A tryptophan, its broad ring set among glutamates and isoleucines, stands out on the helical face of the ferritin-like protein from Fannyhessea vaginae. That face is the target for a helical minibinder of 94 residues.

Target sequence: MAQDPKSALLEKMNVYLANQQVNYFKTLSMHWYIKGKSFFVLHKKLEDMYLQSEEIVDGVAERIIALGGNPNANMEGALKLATIKERENAPIKDDDVIRELIESITWWIGQAQEIVELAEQAGDGATQDQFNEYIADYQKQLWMISSCVA

Starting binder: QDEDRKKKRYYIKVLNLFEQMQIIIRILIKFAESSNLKKALIKLLENFYKQLEKAFEFFKKAGDEENVKEVEEIIKENEELLEKVKEKLEKAEQ

The predicted pose of the binder on its target:
């Protein structure tokens, strides 16, 4: 029996939430461990990005509640549900931060696109609008960081 | 009805997002060395392709010839980029 669209949406949104919860710490880690000549610019950019992750975590969790679901709200659950891995507690070179950001932002756009598709299937325009805003924000960020390698 | 209007606005946003993303994607394909980035680009382009096909069918059913033509051009661009990234990934993994 196929999963109904609302249940599929809520399940995927919780995985997305867990990934953003892990991403928050990954971005903090890079913010703290970055080394290199681009330190001052990327240190600030990474700060902006983990603050973005915090806003997305809150926004997605509250949307799950509004849809009648139960958002993941603890670290154990985040690690179990997330599909991305944490970083080691180790320095990271500025060029590697740039490469990591390009890869991850591209990946985040793809993840948000999948939620938009599921929201459409569930007839949930509000979730579609919310995740399309995340895509636009990530697109702007990807443009900015990709300019480092152009 | 109200739902059709919302769908039209959504599909127009999809078209605009792809056109804006196309420039960035072309840059990333040119400089992509990582298999992870290539895989992420493939997924992103495949997701756009699905939505562009839905947009095409919506505008065709609505008789919106201007947007049908625009979507067809955008789908072709999406296919070209997807093929380029897939080819680069296959060569790198061999």
């Amino acid at each position: 029996m196929a999963q109904d669209p609302k249940s599929a949406l809520l399940e995927k949104m919780n995985v997305y939430l867990a990934n953003q919860q892990v991403n928050y710490f990954k971005t903090l880690s890079m913010h703290w461990y970055i080394k290199g000549k681009s330190f001052f610019v990327l240190h600030k950019k990474l700060e902006d990005m983990y603050l973005q992750s915090e806003e997305i975590v809150d926004g997605v969790a509250e949307r799950i509640i509004a849809l009648g679901g139960n958002p993941n709200a603890n670290m154990e659950g985040a690690l179990k549900l997330a599909t991305i891995k944490e970083r080691e507690n180790a320095p990271i070179k500025d060029d590697d931060v740039i490469r990591e950001l390009i890869e991850s932002i591209t990946w985040w756009i793809g993840q948000a696109q999948e939620i938009v598709e599921l929201a459409e299937q569930a007839g949930d325009g509000a979730t579609q609008d919310q995740f399309n805003e995340y895509i636009a924000d990530y697109q702007k960020q990807l443009w900015m960081i990709s300019s480092c390698v152009a | 009805q109200d739902e059709d209007r919302k769908k039209k606005r959504y599909y127009i946003k999809v078209l605009n997002l792809f056109e804006q993303m196309q420039i960035i994607i072309r840059i990333l394909i040119k400089f992509a060395e990582s298999s992870n980035l290539k895989k992420a680009l493939i997924k992103l382009l495949e997701n756009f392709y699905k939505q562009l096909e839905k947009a095409f069918e919506f505008f065709k059913k609505a008789g919106d010839e201007e947007n049908v033509k625009e979507v067809e051009e955008i789908i072709k661009e999406n296919e070209e980029l997807l093929e380029k990234v897939k080819e680069k990934l296959e060569k790198a993994e061999q």

All structures and outcomes here are computational predictions, not experimental measurements. Residues cited with numbers of 99 and above belong to the target, and the rest to the binder.

At the start, the binder's first helix lays Ile24 and Leu28 against the target's Leu142. Its second helix sets Leu37, Ala40 and Leu41 around Thr106, while Lys54 pairs with Glu117 and Glu120.

## Round 1: Leu28 and Phe48

With tryptophan in place of Leu28 and leucine in place of Phe48, the modelled interface deteriorates sharply. Leu28 rests against Ile102 and Leu142, whereas Phe48, on the second helix, only grazes Gln113. An indole may be too bulky at position 28, but the variant has no reliable placement to show this. The starting design remains the current lead.

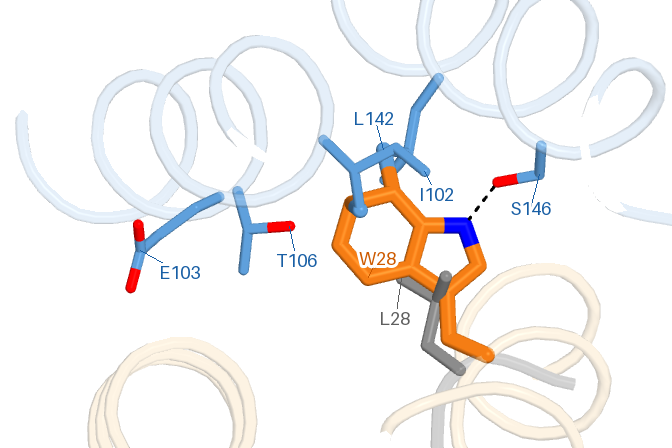
Tryptophan (orange) in place of Leu28 (gray), with the target's Ile102, Thr106 and Leu142 in blue. Only one of the repeated predictions is pictured each time, with dashes for its possible hydrogen bonds; only those that persist from model to model count as bonds in the text.

## Round 2: Phe31 and Lys50

Isoleucine in place of Phe31 and arginine in place of Lys50 improve the modelled interface. On the first helix, Ile31 settles against Val149, which the ring only brushed. On the second, Arg50 turns a marginal contact with Glu117 into a salt bridge. Either could be responsible, and both carry forward.

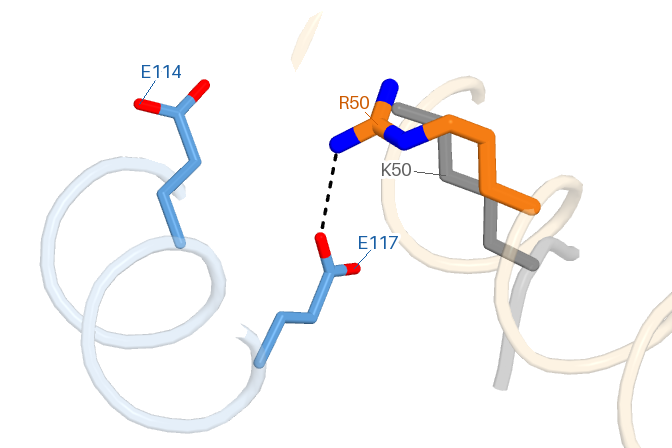
Arginine in place of Lys50, beside the target's Glu114 and Glu117.

## Round 3: Leu17, Leu28, Lys43 and Arg50

This round puts methionine in place of both Leu17 and Lys43, arginine in place of Leu28 and alanine in place of Arg50. The modelled interface deteriorates badly, and the swaps are dropped. The leucines lay against Ile135, Ile102 and Leu142, while Lys43 and Arg50 paired with Glu114 and Glu117. No trustworthy pose emerges, but removing two salt bridges and bringing charge to a hydrophobic patch are both plausible costs.

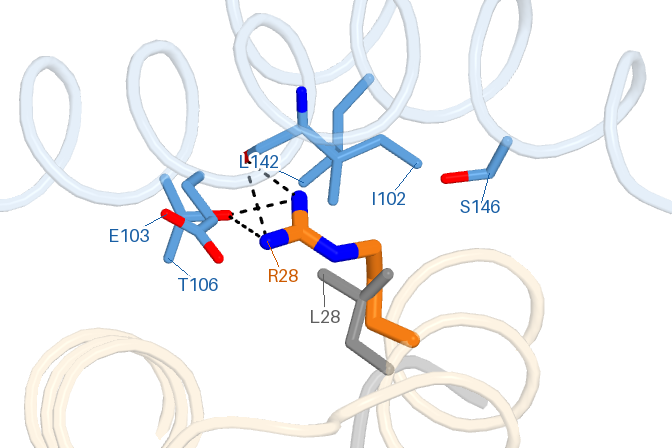
Arginine in place of Leu28, with the target's Ile102 and Leu142.

## Round 4: Tyr10 and Leu28

Lysine in place of Tyr10 and histidine in place of Leu28, both on the first helix, leave the modelled interface essentially unchanged. Lys10 exchanges the tyrosine's packing against Val116 and Glu120 for a salt bridge to Glu120. His28 keeps Ile102, gives up Leu142 and hydrogen-bonds to Ser146, while Leu37 slips off Glu103. Gains and losses seem to cancel, and the current lead stands.

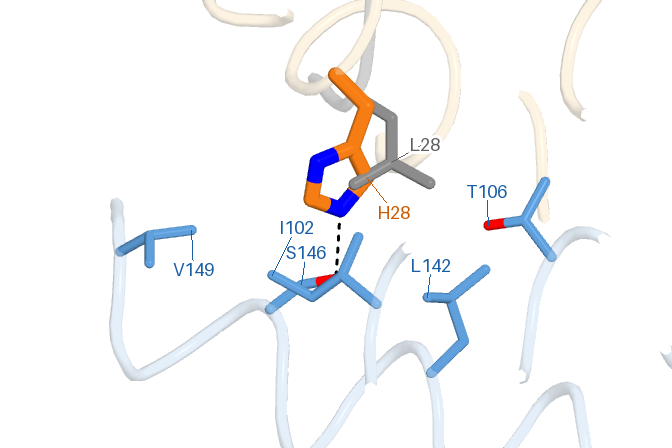
Histidine in place of Leu28, among the target's Ile102, Leu142 and Ser146.

## Round 5: Tyr10, Asn36, Asn47 and Glu66

With asparagine in place of Tyr10, lysine in place of both Asn36 and Glu66, and valine in place of Asn47, the modelled interface deteriorates greatly. Asn10 loses the tyrosine's contacts, Lys36 loosens from Glu103, and position 66, on the third helix, has no lasting contact either way. On the second helix, Val47 meets Ile109 and Gln113 but cannot reproduce the amide's hydrogen bond to the Gly110 backbone. That loss may help explain why the whole binder shifts. Nothing is kept.

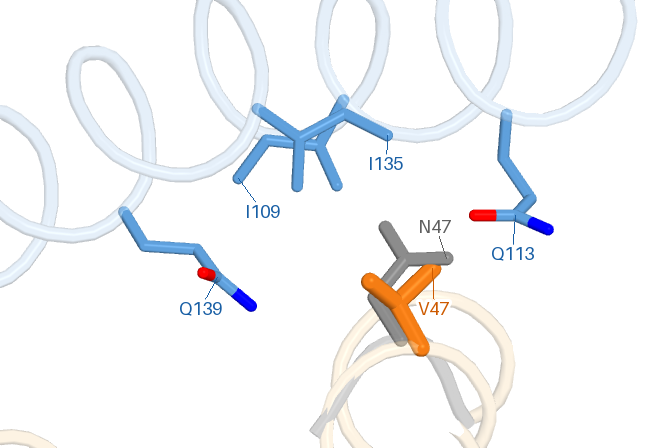
Valine in place of Asn47 near the target's Ile109 and Gln113, with the old binder superposed on the new pose.

## Round 6: Leu17, Leu28, Ile31 and Phe48

Next come methionine in place of Leu17, alanine in place of both Leu28 and Ile31, and valine in place of Phe48. The modelled interface deteriorates severely, leaving no dependable pose. The alanines probably fall short of Ile102, Leu142 and Val149, though the swaps beside Ile135 and Gln113 may contribute. All four are discarded.

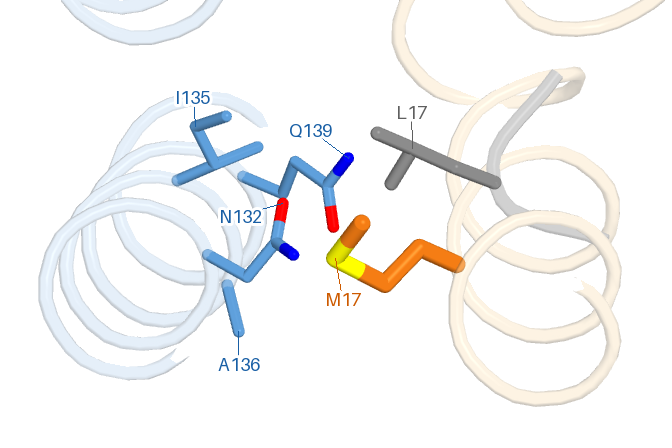
Methionine in place of Leu17, with the target's Ile135, Ala136 and Gln139.

## Round 7: Leu41 and Gln51

Phenylalanine in place of Leu41 and arginine in place of Gln51, both on the second helix, make the modelled interface deteriorate steeply. Leu41 sat against Thr106, and Gln51 hydrogen-bonded to Glu117. The larger side chains might crowd the site, but the complex is too uncertain to tell. The current lead is retained.

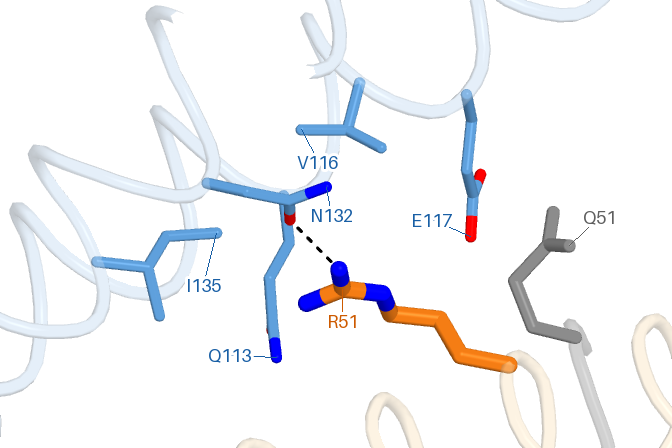
Arginine in place of Gln51, with the target's Gln113, Val116 and Glu117.

## Round 8: Leu37 and Asn47

Given lysine in place of Leu37 and arginine in place of Asn47, the modelled interface deteriorates markedly, and neither swap survives. Leu37 covered Ile102, Glu103 and Thr106, and Asn47 held the Gly110 backbone. Long, charged side chains probably suit these close contacts poorly, although no credible pose is available to check.

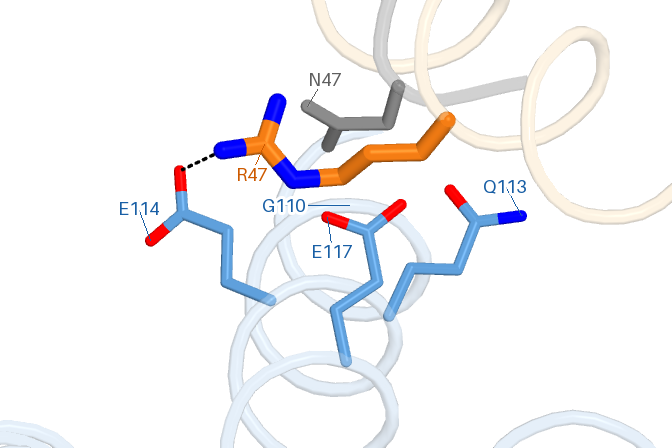
Arginine in place of Asn47, with the target's Gly110, Gln113 and Glu114.

## Round 9: Gln20 and Met21

The first helix takes asparagine in place of Gln20 and glutamine in place of Met21, and the modelled interface improves. Position 20 skims Gln139 before and after. Gln21 gives up the methionine's contact with Ile109 but hydrogen-bonds to Gln139, an amide pairing that may account for part of the gain. Nearby, Lys13 reaches Asn132, and Leu17 adds contact with Ala136 and a backbone hydrogen bond to Gln139. Both swaps join the current lead.

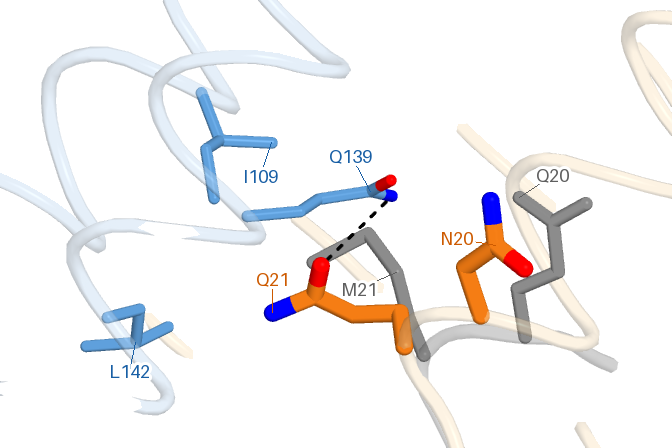
Glutamine in place of Met21 and asparagine in place of Gln20, with the target's Ile109, Gln139 and Leu142.

## Round 10: Gln51

With tyrosine in place of Gln51, the modelled interface deteriorates. The glutamine lightly touched Glu117 and Glu120, whereas the ring finds no stable partner. Tyr10 and Lys13 also lose their packing, so the cost appears to spread to the first helix. Gln51 stays.

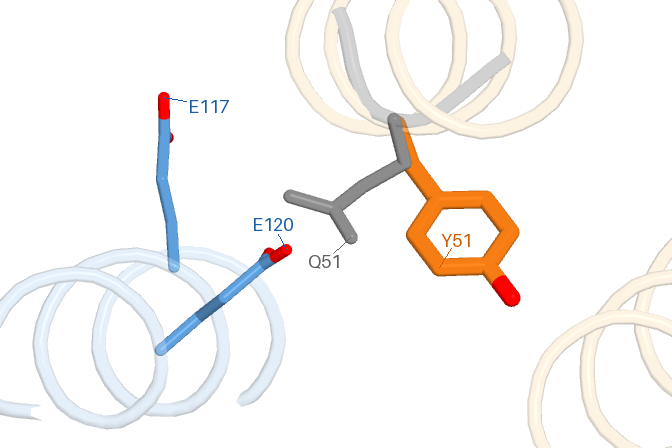
Tyrosine in place of Gln51, with the target's Glu117 and Glu120.

## Round 11: Phe48

Serine in place of Phe48 improves the modelled interface and is kept. The ring made only glancing contact with Gln113 and Gln139, while the hydroxyl hydrogen-bonds to Gln113, suggesting that a small polar group better suits these amides. Elsewhere, Ile24 gains Gln139, Lys13 leaves Asn132, and Tyr10 moves from Val116 and Glu120 to bond with Gln128.

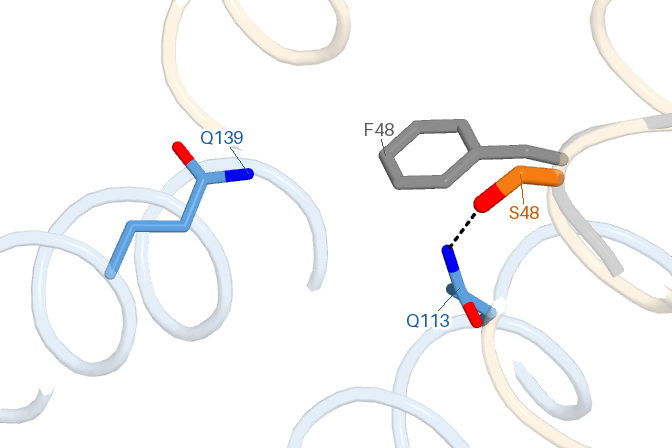
Serine in place of Phe48, beside the target's Gln113 and Gln139.

## Round 12: Leu17 and Leu37

The swaps are glutamate in place of Leu17 and phenylalanine in place of Leu37, and the modelled interface deteriorates. Phe37 keeps the leucine's partners and adds a backbone hydrogen bond to Glu103. Glu17 loses close packing against Asn132 and Ala136 and the backbone bond to Gln139, making it the likelier cause. Tyr10 and Tyr11 also lose hydrogen bonds, though Gln21 gains one. Neither swap is adopted.

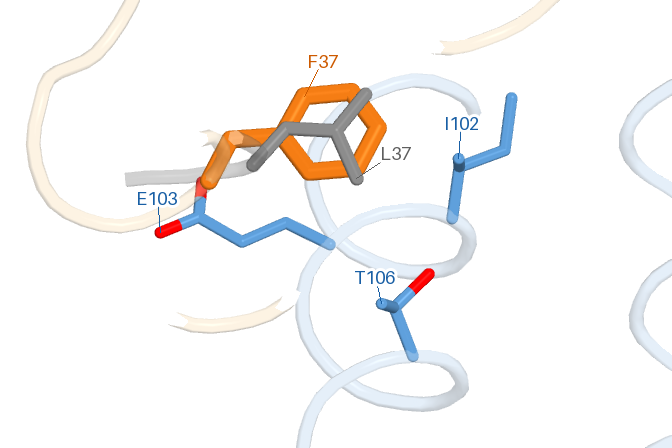
Phenylalanine in place of Leu37, with the target's Ile102, Glu103 and Thr106.

## Round 13: Tyr10 and Leu41

With asparagine in place of Tyr10 and isoleucine in place of Leu41, the modelled interface improves, and both carry forward. The contacts do not readily explain why. Asn10 lacks the tyrosine's hydrogen bonds to Gln128 and Asn132, Ile41 meets Thr106 more loosely, and Asn47 takes over from Ser48 in bonding to Gln113.

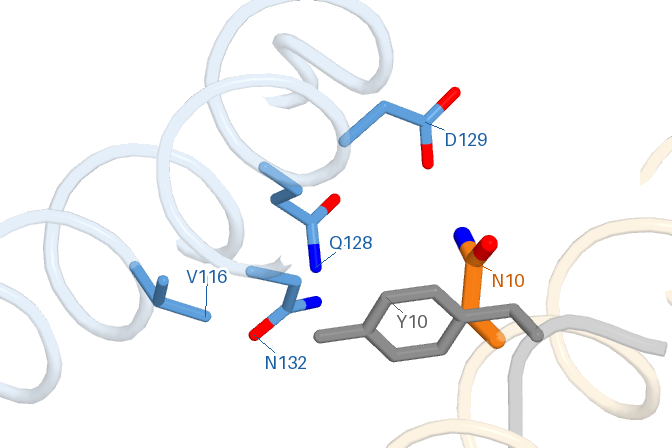
Asparagine in place of Tyr10, near the target's Gln128, Asp129 and Asn132.

## Round 14: Lys6, Val14, Lys38 and Ala40

Arginine in place of Lys6, glutamine in place of Val14, leucine in place of Lys38 and isoleucine in place of Ala40 together improve the modelled interface. Where alanine reached only Thr106, Ile40 spans Glu103, Thr106 and Trp107. On the first helix, Arg6 just reaches Gly125 and Gln14 brushes Val116 and Asn132, while position 38 stays clear of the target. The added packing at 40 is a plausible explanation, though it is not tested alone. All four enter the current lead.

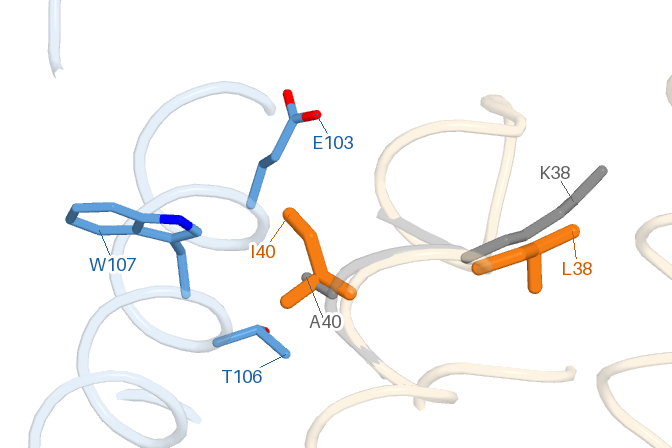
Isoleucine in place of Ala40 and leucine in place of Lys38, with the target's Glu103, Thr106 and Trp107.

## Round 15: Asn10 and Glu33

With threonine in place of Asn10 and alanine in place of the loop residue Glu33, the modelled interface holds about level. Thr10 loses the hydrogen bond that Asn10 now makes to Gln128, and Ala33 loses a salt bridge to Arg99. These peripheral links seem to matter little, and the swaps are not taken up.

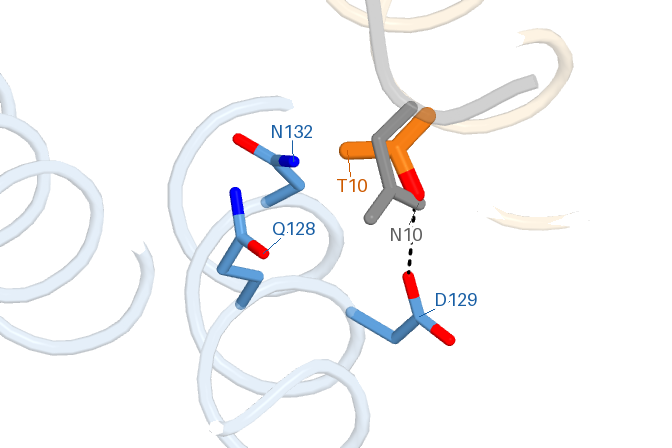
Threonine in place of Asn10, near the target's Gln128, Asp129 and Asn132.

## What the predictions favor

The best design is that of round 14, whose modelled interface is confidently placed and much improved over the start.

Final binder: QDEDRRKKRNYIKQLNLFENQQIIIRILIKIAESSNLLKIIIKLLENSYRQLEKAFEFFKKAGDEENVKEVEEIIKENEELLEKVKEKLEKAEQ

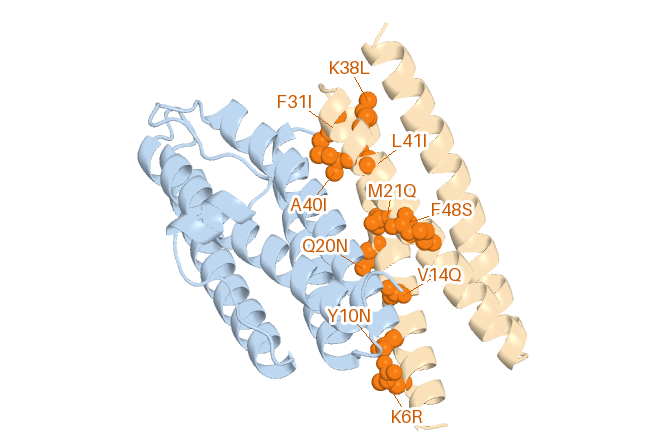
The final complex, with the target pale blue, the binder pale orange and side chains that differ from the start as orange spheres.

The predictions favor aliphatic side chains along both contacting helices. On the first, Leu17 covers Ile135 and Ala136, Ile24 and Leu28 meet Leu142, and Ile31 meets Val149. On the second, Leu37, Ile40 and Leu44 surround Thr106, with Ile40 extending to Trp107.

Beside these, the favored residues are neutral and polar: Gln21 and Asn47 bond to Gln113, Asn47 also holds the Gly110 backbone, and serine outperforms phenylalanine at 48. The target's acidic Glu117 and Glu120 are met by positive charge at 50 and 54 and hydrogen-bond donors at 11 and 51. Position 10 accepts several side chains.

The models argue against tyrosine at 51. Less certainly, because these swaps come in groups, they disfavor charge at 17 or 37, phenylalanine at 41, replacing Asn47, and tryptophan, arginine or alanine at 28, where the mid-sized histidine appears tolerated.